Student: The target is a glycosyltransferase family 25 protein from Castellaniella.

Target sequence: MKPVPIRVINLVERADRREQIAAQFQRLGISAYGFFEAVDGRVQPGHPLFRRYDPAARERLRGPGRGLKGSQLGCYASHYLLWEECAALGEPLVVVEDDAILLDNFPVFLQHARELAGLWPLVWLHDNDKRGRDPTLVVGRIGPFELHKKLKTHYRTVAYLINPQGARDLLRYSRTWIYPVDDAMCRFYDHGVESIQICPHCVTHDNDSVSDITGPEASAPLSLRDILRRESIKAVDQMRRLVHNLRFRLRYRRSRP

Starting minibinder: GFFDFDEDDYIQDLRRRLEATEEYLRDLRDIDDDELRRALRSRENSDDDDDDDDLEVYLDLLVATGKDDYLDEFKRALKEAEDAL

Backbone model:
């Protein structure tokens, strides 16, 4: 069976991160991976994909002065280009950010990756549950991994497996960019890309890493009207997700033997 | 059966929580700005907008901002899930 390709997103100037993750791959006996040169929105503010960003829509969503940063646009573009590669290859792709910590079971995940991608369009390799109390919906098991349907929003895009259909659907959804890429990816109630997380996870991240996003954030306080607008939009989104999840549970129940 | 226990409990919990807040929801259409600001204070700096633990907050906001269509869709989806039990 041909191994699933691995792409590591890395800013060209971050040789330290490149060396750190390369040492982890070597420790795990994995030689078949490649680096993808990350789009740096701070250096490339004119990147062609940034025309997809709608700053007016973003500020309607979050309030005045709350546009996406150049680094967030660069991150979106990097994942977007890898989704294009996944779709063009017609094969599943493992995407790993350069601050990932690969756990000892990562090679075991790789042995099952093609089977996982045959079942689910998007598979999270790290624990991205923000609060540690998300409801659990087990939708299967492959090898040592229990498969947990993601039912809530989460953050970070440290490591995931995506198949070509998932990639095409995320590209379609990403014709206009309004959300940071991690938020966009977890909006399954909008784009229809259902995702699971493997348990146990096989990737974690270093919380002590220095952020590539630095500098003070200065935003004027929001007016009451802006807060109400933002919170009402959030409530609509949360209700739409809840409705989707109820209907997903019904469909899943009907499809069990 | 034993395998369906957690799903039934989840759906019944949503029903209980909806019913517990429904009487109160009728009064929220007239909430004044100061009351609403106080209710929203804890969410002012929220980076994340998702949590089933916040169901009552979402219901309150939908009613207070006149978005009853989304509440109605939730009620329909919950009934569909209950009918499948």
């Amino acid at each position: 069976m041909k191994p699933v390709p691995i792409r590591v997103i890395n800013l060209v100037e971050r040789a330290d991160r490149r060396e750190q993750i390369a040492a982890q791959f070597q420790r795990l006996g994995i030689s078949a991976y490649g680096f993808f040169e990350a789009v740096d929105g701070r250096v490339q503010p004119g990147h062609p994909l940034f025309r997809r960003y709608d700053p007016a829509a973003r500020e309607r969503l979050r309030g005045p002065g709350r546009g996406l940063k150049g680094s967030q646009l660069g991150c979106y573009a990097s994942h977007y280009l890898l989704w294009e590669e996944c779709a063009a290859l017609g094969e599943p792709l493992v995407v790993v950010e350069d601050d990932a910590i690969l756990l000892d079971n990562f090679p075991v995940f790789l042995q099952h990756a093609r089977e996982l991608a045959g079942l689910w369009p998007l598979v999270w390799l790290h624990d991205n549950d923000k609060r540690g109390r998300d409801p659990t919906l087990v939708v299967g098991r492959i090898g040592p991994f229990e498969l947990h349907k993601k039912l809530k929003t989460h953050y970070r895009t440290v490591a995931y497996l995506i198949n070509p259909q998932g990639a095409r659907d995320l590209l379609r959804y990403s014709r206009t960019w309004i959300y940071p890429v991690d938020d966009a990816m977890c909006r399954f109630y909008d784009h229809g890309v259902e995702s699971i997380q493997i348990c146990p996870h096989c990737v974690t991240h270093d919380n002590d890493s220095v952020s590539d996003i630095t500098g003070p954030e200065a935003s004027a306080p929001l007016s009451l009207r802006d807060i109400l607008r933002r919170e009402s939009i959030k409530a609509v989104d949360q209700m739409r997700r809840l409705v989707h999840n109820l209907r997903f549970r019904l469909r899943y129940r009907r499809s069990r033997p | 059966g034993f395998f369906d226990f957690d799903e039934d409990d989840y759906i019944q919990d949503l029903r209980r929580r909806l019913e517990a807040t429904e009487e109160y929801l009728r009064d929220l259409r007239d909430i004044d700005d100061d009351e609403l600001r106080r209710a929203l204070r804890s969410r002012e700096n929220s980076d994340d907008d998702d949590d089933d633990d916040d169901l009552e907050v979402y219901l309150d906001l939908l009613v207070a901002t006149g978005k009853d269509d989304y509440l109605d869709e939730f009620k329909r989806a919950l009934k569909e899930a209950e009918d499948a039990l």

All structures and outcomes here are computed predictions, untested by experiment.

The first round is L40N+D51Q. Binder L40 rests against target I227, L228 and E231, while D51 forms salt bridges with target R131, R133 and K152. Is this bad news for predicted binding?

Tutor: Yes, very bad news. No reliable pose emerges. Losing hydrophobic packing, charge pairing or both could be responsible.

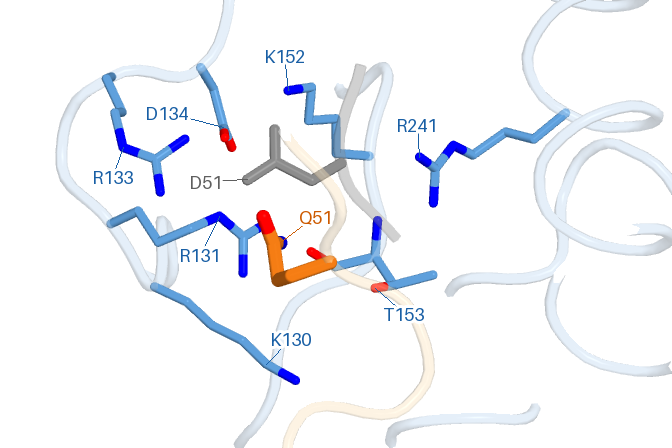
D51Q overlaid on the earlier pose near target R131, R133 and K152, with the old side chain gray, the new orange and target residues blue. Here and below, any dashes link polar atoms that lie close in one sampled model; only those that persist from model to model count as bonds in the text.

Student: Binder R43 pairs with target E231 and hydrogen-bonds to R230; F74 contacts target M239, L242 and L246. How does R43K+F74Q affect the computed favourability of binding?

Tutor: It drops sharply, leaving the placement uncertain. Lysine keeps the charge, so polar glutamine facing a hydrophobic patch is the likelier, though unproven, cause.

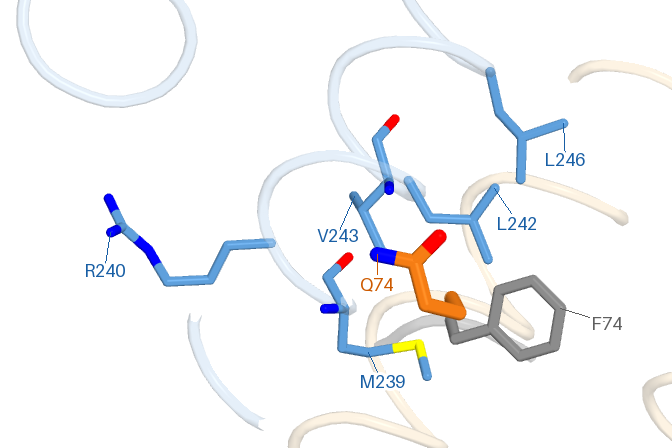
F74Q overlaid on the earlier pose beside target M239, L242 and L246.

Student: Binder E23, in helix 1, has no lasting target contact. What is the predicted effect of E23D?

Tutor: Positive. D23 makes no lasting contact either, and binder L14 loosens against target L246, so the contacts don't explain the gain. This becomes the template, the design that further mutations build on.

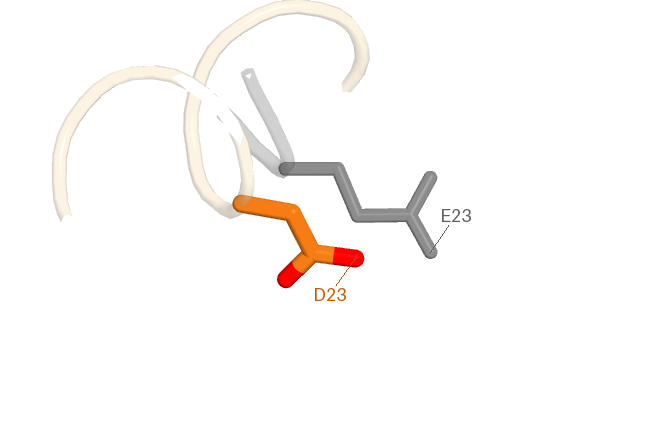
E23D, with no target residue close enough to draw.

Student: Binder L14 grazes target L242 and L246, S46's backbone bonds to target K234, and A77 meets target V243 and L246. Is modelled binding worse or better with L14D+S46D+A77P?

Tutor: Much worse, with no dependable pose. Proline may disrupt helix 4, and aspartate probably suits L14's hydrophobic surroundings poorly.

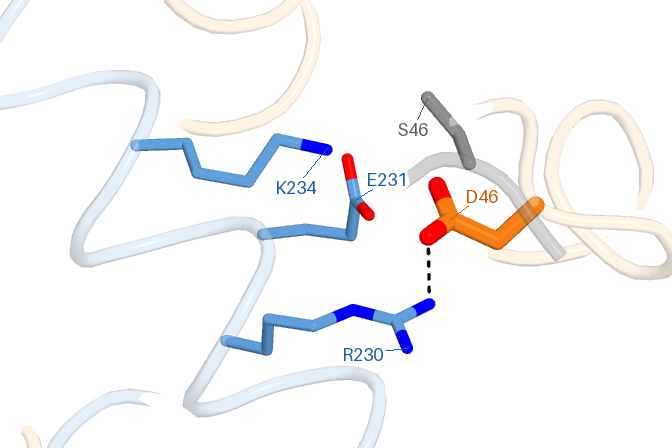
S46D beside target R230, E231 and K234.

Student: Binder R43 pairs with target E231, D49 brushes target K234, and E80 pairs with target R247. Is the binder improved by R43Y+D49P+E80D?

Tutor: It appears not; predicted binding worsens greatly, and the pose is uncertain. Disrupted salt bridges or a stiffened loop could each contribute.

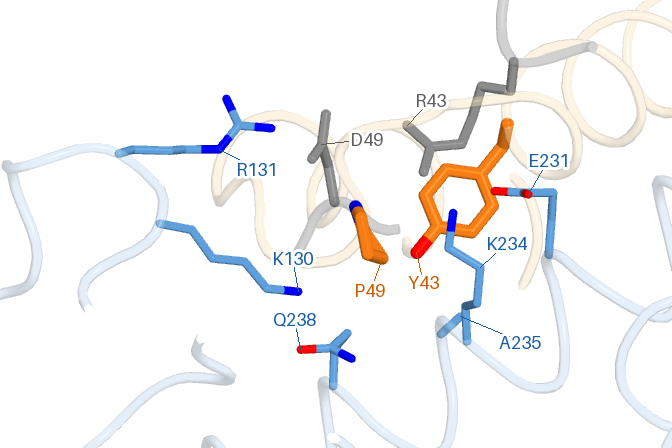
D49P and R43Y overlaid on the earlier pose near target E231, K234 and Q238.

Student: Binder T65 sits against target L228 and S232, and L78 lightly touches target L246. Is T65L+L78K bad news for predicted binding?

Tutor: Yes, very. No convincing complex emerges. Leucine may crowd its site, or lysine may bring charge into hydrophobic surroundings.

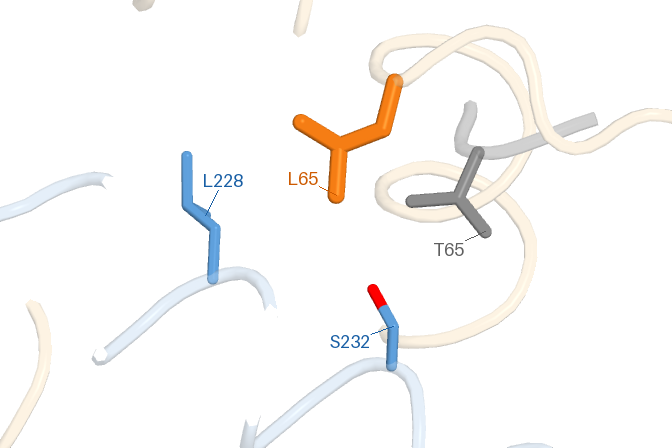
T65L beside target L228 and S232.

Student: Binder loop residue E44 lies against target I227, and its backbone bonds to target R230. How does E44L affect the computed favourability of binding?

Tutor: It falls steeply. L44 still meets I227, but the backbones of binder residues 43 and 44 lose their bonds to R230, and binder D47 loses its salt bridge to target R62. Glutamate probably helps position the loop.

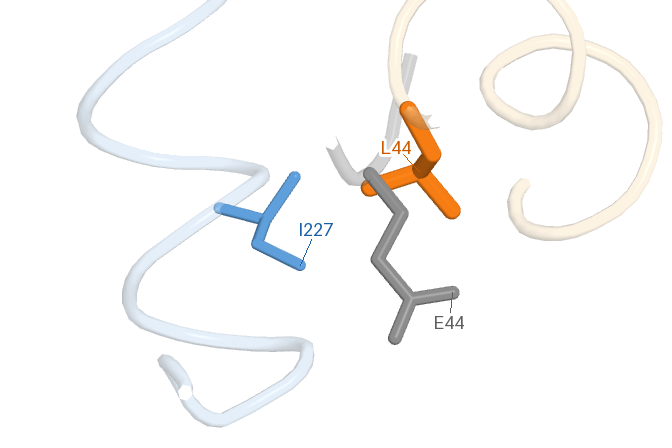
E44L beside target I227.

Student: Binder Y58 contacts target A235 and Q238, K67 meets target V236, and Y70 covers target V236 and R240. What is the predicted effect of Y58S+K67D+Y70L?

Tutor: Strongly negative, without a trustworthy pose. Removing the aromatic rings plausibly strips packing from the target helix, though the charge reversal may also matter.

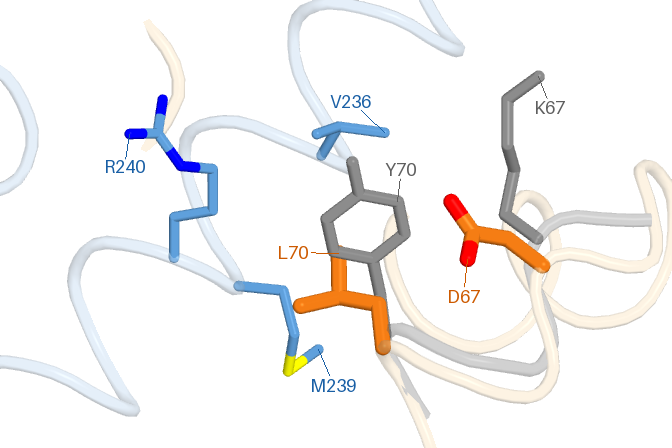
Y70L and K67D near target V236, M239 and R240.

Student: Binder D6 has no stable contact, L36 rests on target L228, and A84 skims target L250 and R253. Is modelled binding worse or better with D6S+L36F+A84D?

Tutor: Better, and all three enter the template. S6 stays unengaged and F36 only grazes L228, while D84 lies against L250 and forms a salt bridge and backbone hydrogen bond with R253. Binder R41 also gains contacts with target L222, L224 and I227, although some contacts elsewhere disappear. The new charge pair is a plausible contributor, but its effect isn't isolated.

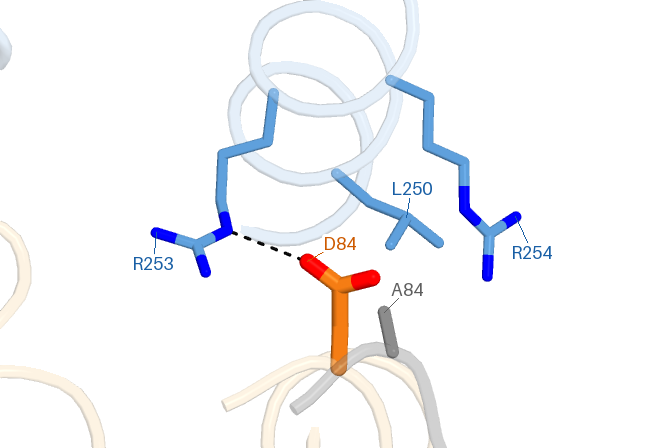
A84D beside target L250, R253 and R254.

Student: Binder R43 still pairs with target E231, and D52 with target K152. Is the binder improved by R43H+D52W?

Tutor: It appears not; computed binding is far worse. H43 keeps its backbone bond to target R230 and touches E231, while W52 hydrogen-bonds to E231. The old salt bridges vanish, as do binder S46's side-chain bonds to R230 and E231, suggesting an unfavourable loop rearrangement.

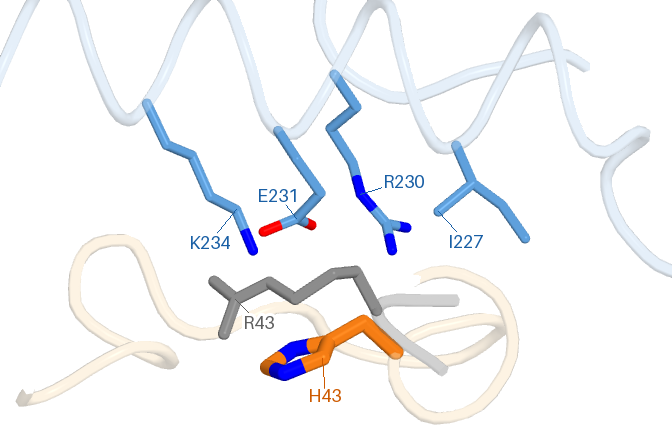
R43H near target R230, E231 and K234.

Student: Binder I11 just reaches target L246 and R249, and L61 leans on target E231. Is I11V+L61I bad news for predicted binding?

Tutor: No, it's good news, and both join the template. V11 settles against R249, I61 meets target E231 and S232, and binder Y10 gains packing with target N245 and L246, plus a hydrogen bond to N245. These modest shape changes may let the helices fit more closely.

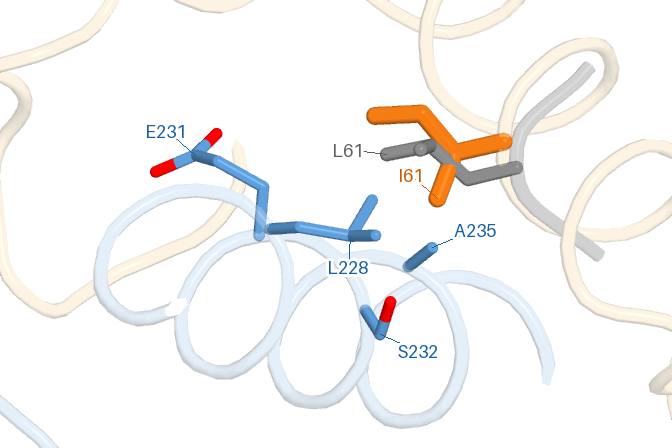
L61I near target E231 and S232.

Student: Binder F2 lies against target R256, while E56 in helix 3 has no persistent contact. How does F2G+E56P affect the computed favourability of binding?

Tutor: It goes down. G2 merely brushes target V138, and P56 stays unengaged. Binder F36 loses packing with target L228, and K67 trades target V236 for a hydrogen bond to S232. The missing ring or a proline-distorted helix could explain it.

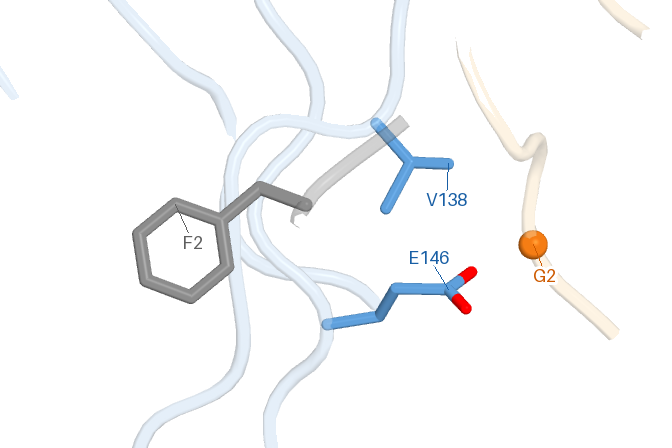
F2G near target V138 and E146, with the old binder overlaid on the new pose.

Student: Binder L40 nestles among target L224, I227, L228 and E231. D51 engages target R131 and Q238, and E73 target V243 and R247. What is the predicted effect of L40M+D51A+E73R?

Tutor: Very negative, with no credible placement. The salt bridges to R131 and R247 lose their acids, the new arginine may repel R247, and methionine may fit less well.

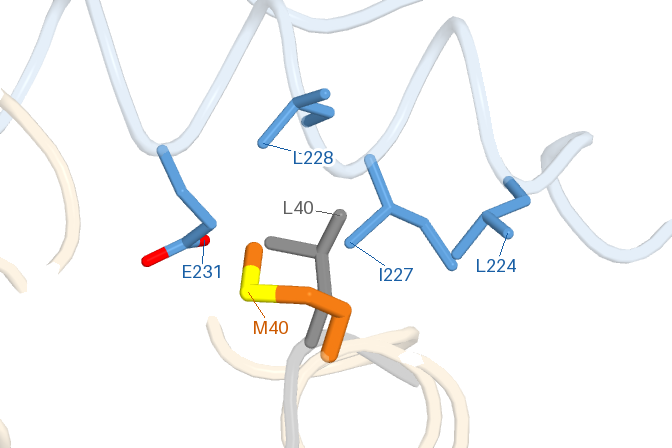
L40M among target L224, I227, L228 and E231.

Student: Binder S46 hydrogen-bonds to target R230, E231 and K234, and through its backbone to target R62. Is modelled binding worse or better with S46Y?

Tutor: Worse. Y46 makes only a backbone bond to R230. Tyrosine is probably too large to reproduce serine's polar network.

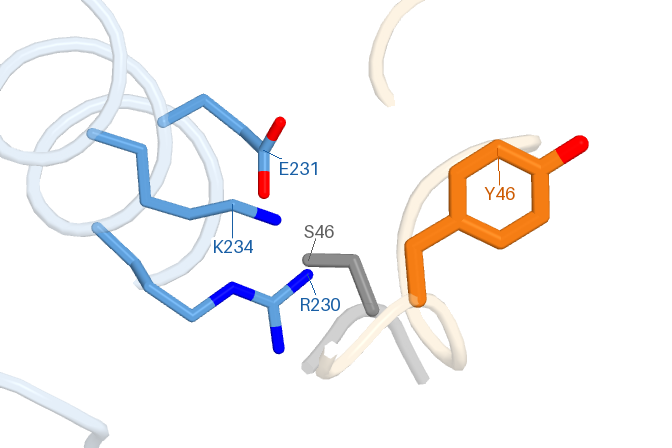
S46Y beside target R230, E231 and K234.

Student: Which design is best overall?

Tutor: The template carrying D6S+I11V+E23D+L36F+L61I+A84D, predicted to bind far better than the start, with a confidently modelled interface.

Final sequence: GFFDFSEDDYVQDLRRRLEATEDYLRDLRDIDDDEFRRALRSRENSDDDDDDDDLEVYLDILVATGKDDYLDEFKRALKEAEDDL

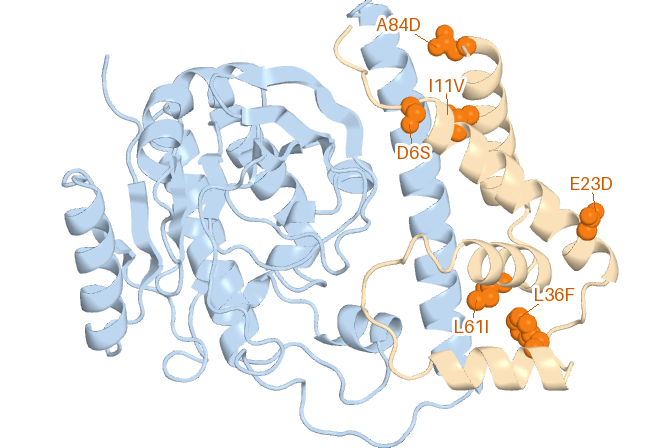
The final complex, with the target pale blue, the binder pale orange and side chains that differ from the start as orange spheres.

Student: What does this target want from a binder?

Tutor: The predictions favor hydrophobic and aromatic packing along its helical surface: binder L40 against target L224, I227 and L228, and binder Y58, L62, Y70, F74 and A77 along target A235 to L246. Compact, branched V11 and I61 suit the binder's flanks.

They also favor acids facing the target's basic residues, at binder D47, D48, D50 to D53, E73, E80 and D84. Around target R230 and E231, they prefer the binder's charged R43 and E44 and small, polar S46.

They disfavor leucine at binder position 44 and tyrosine at 46. Less certainly, because those mutations come in combinations, they argue against polar replacements in the hydrophobic face, broken salt bridges and prolines within helices.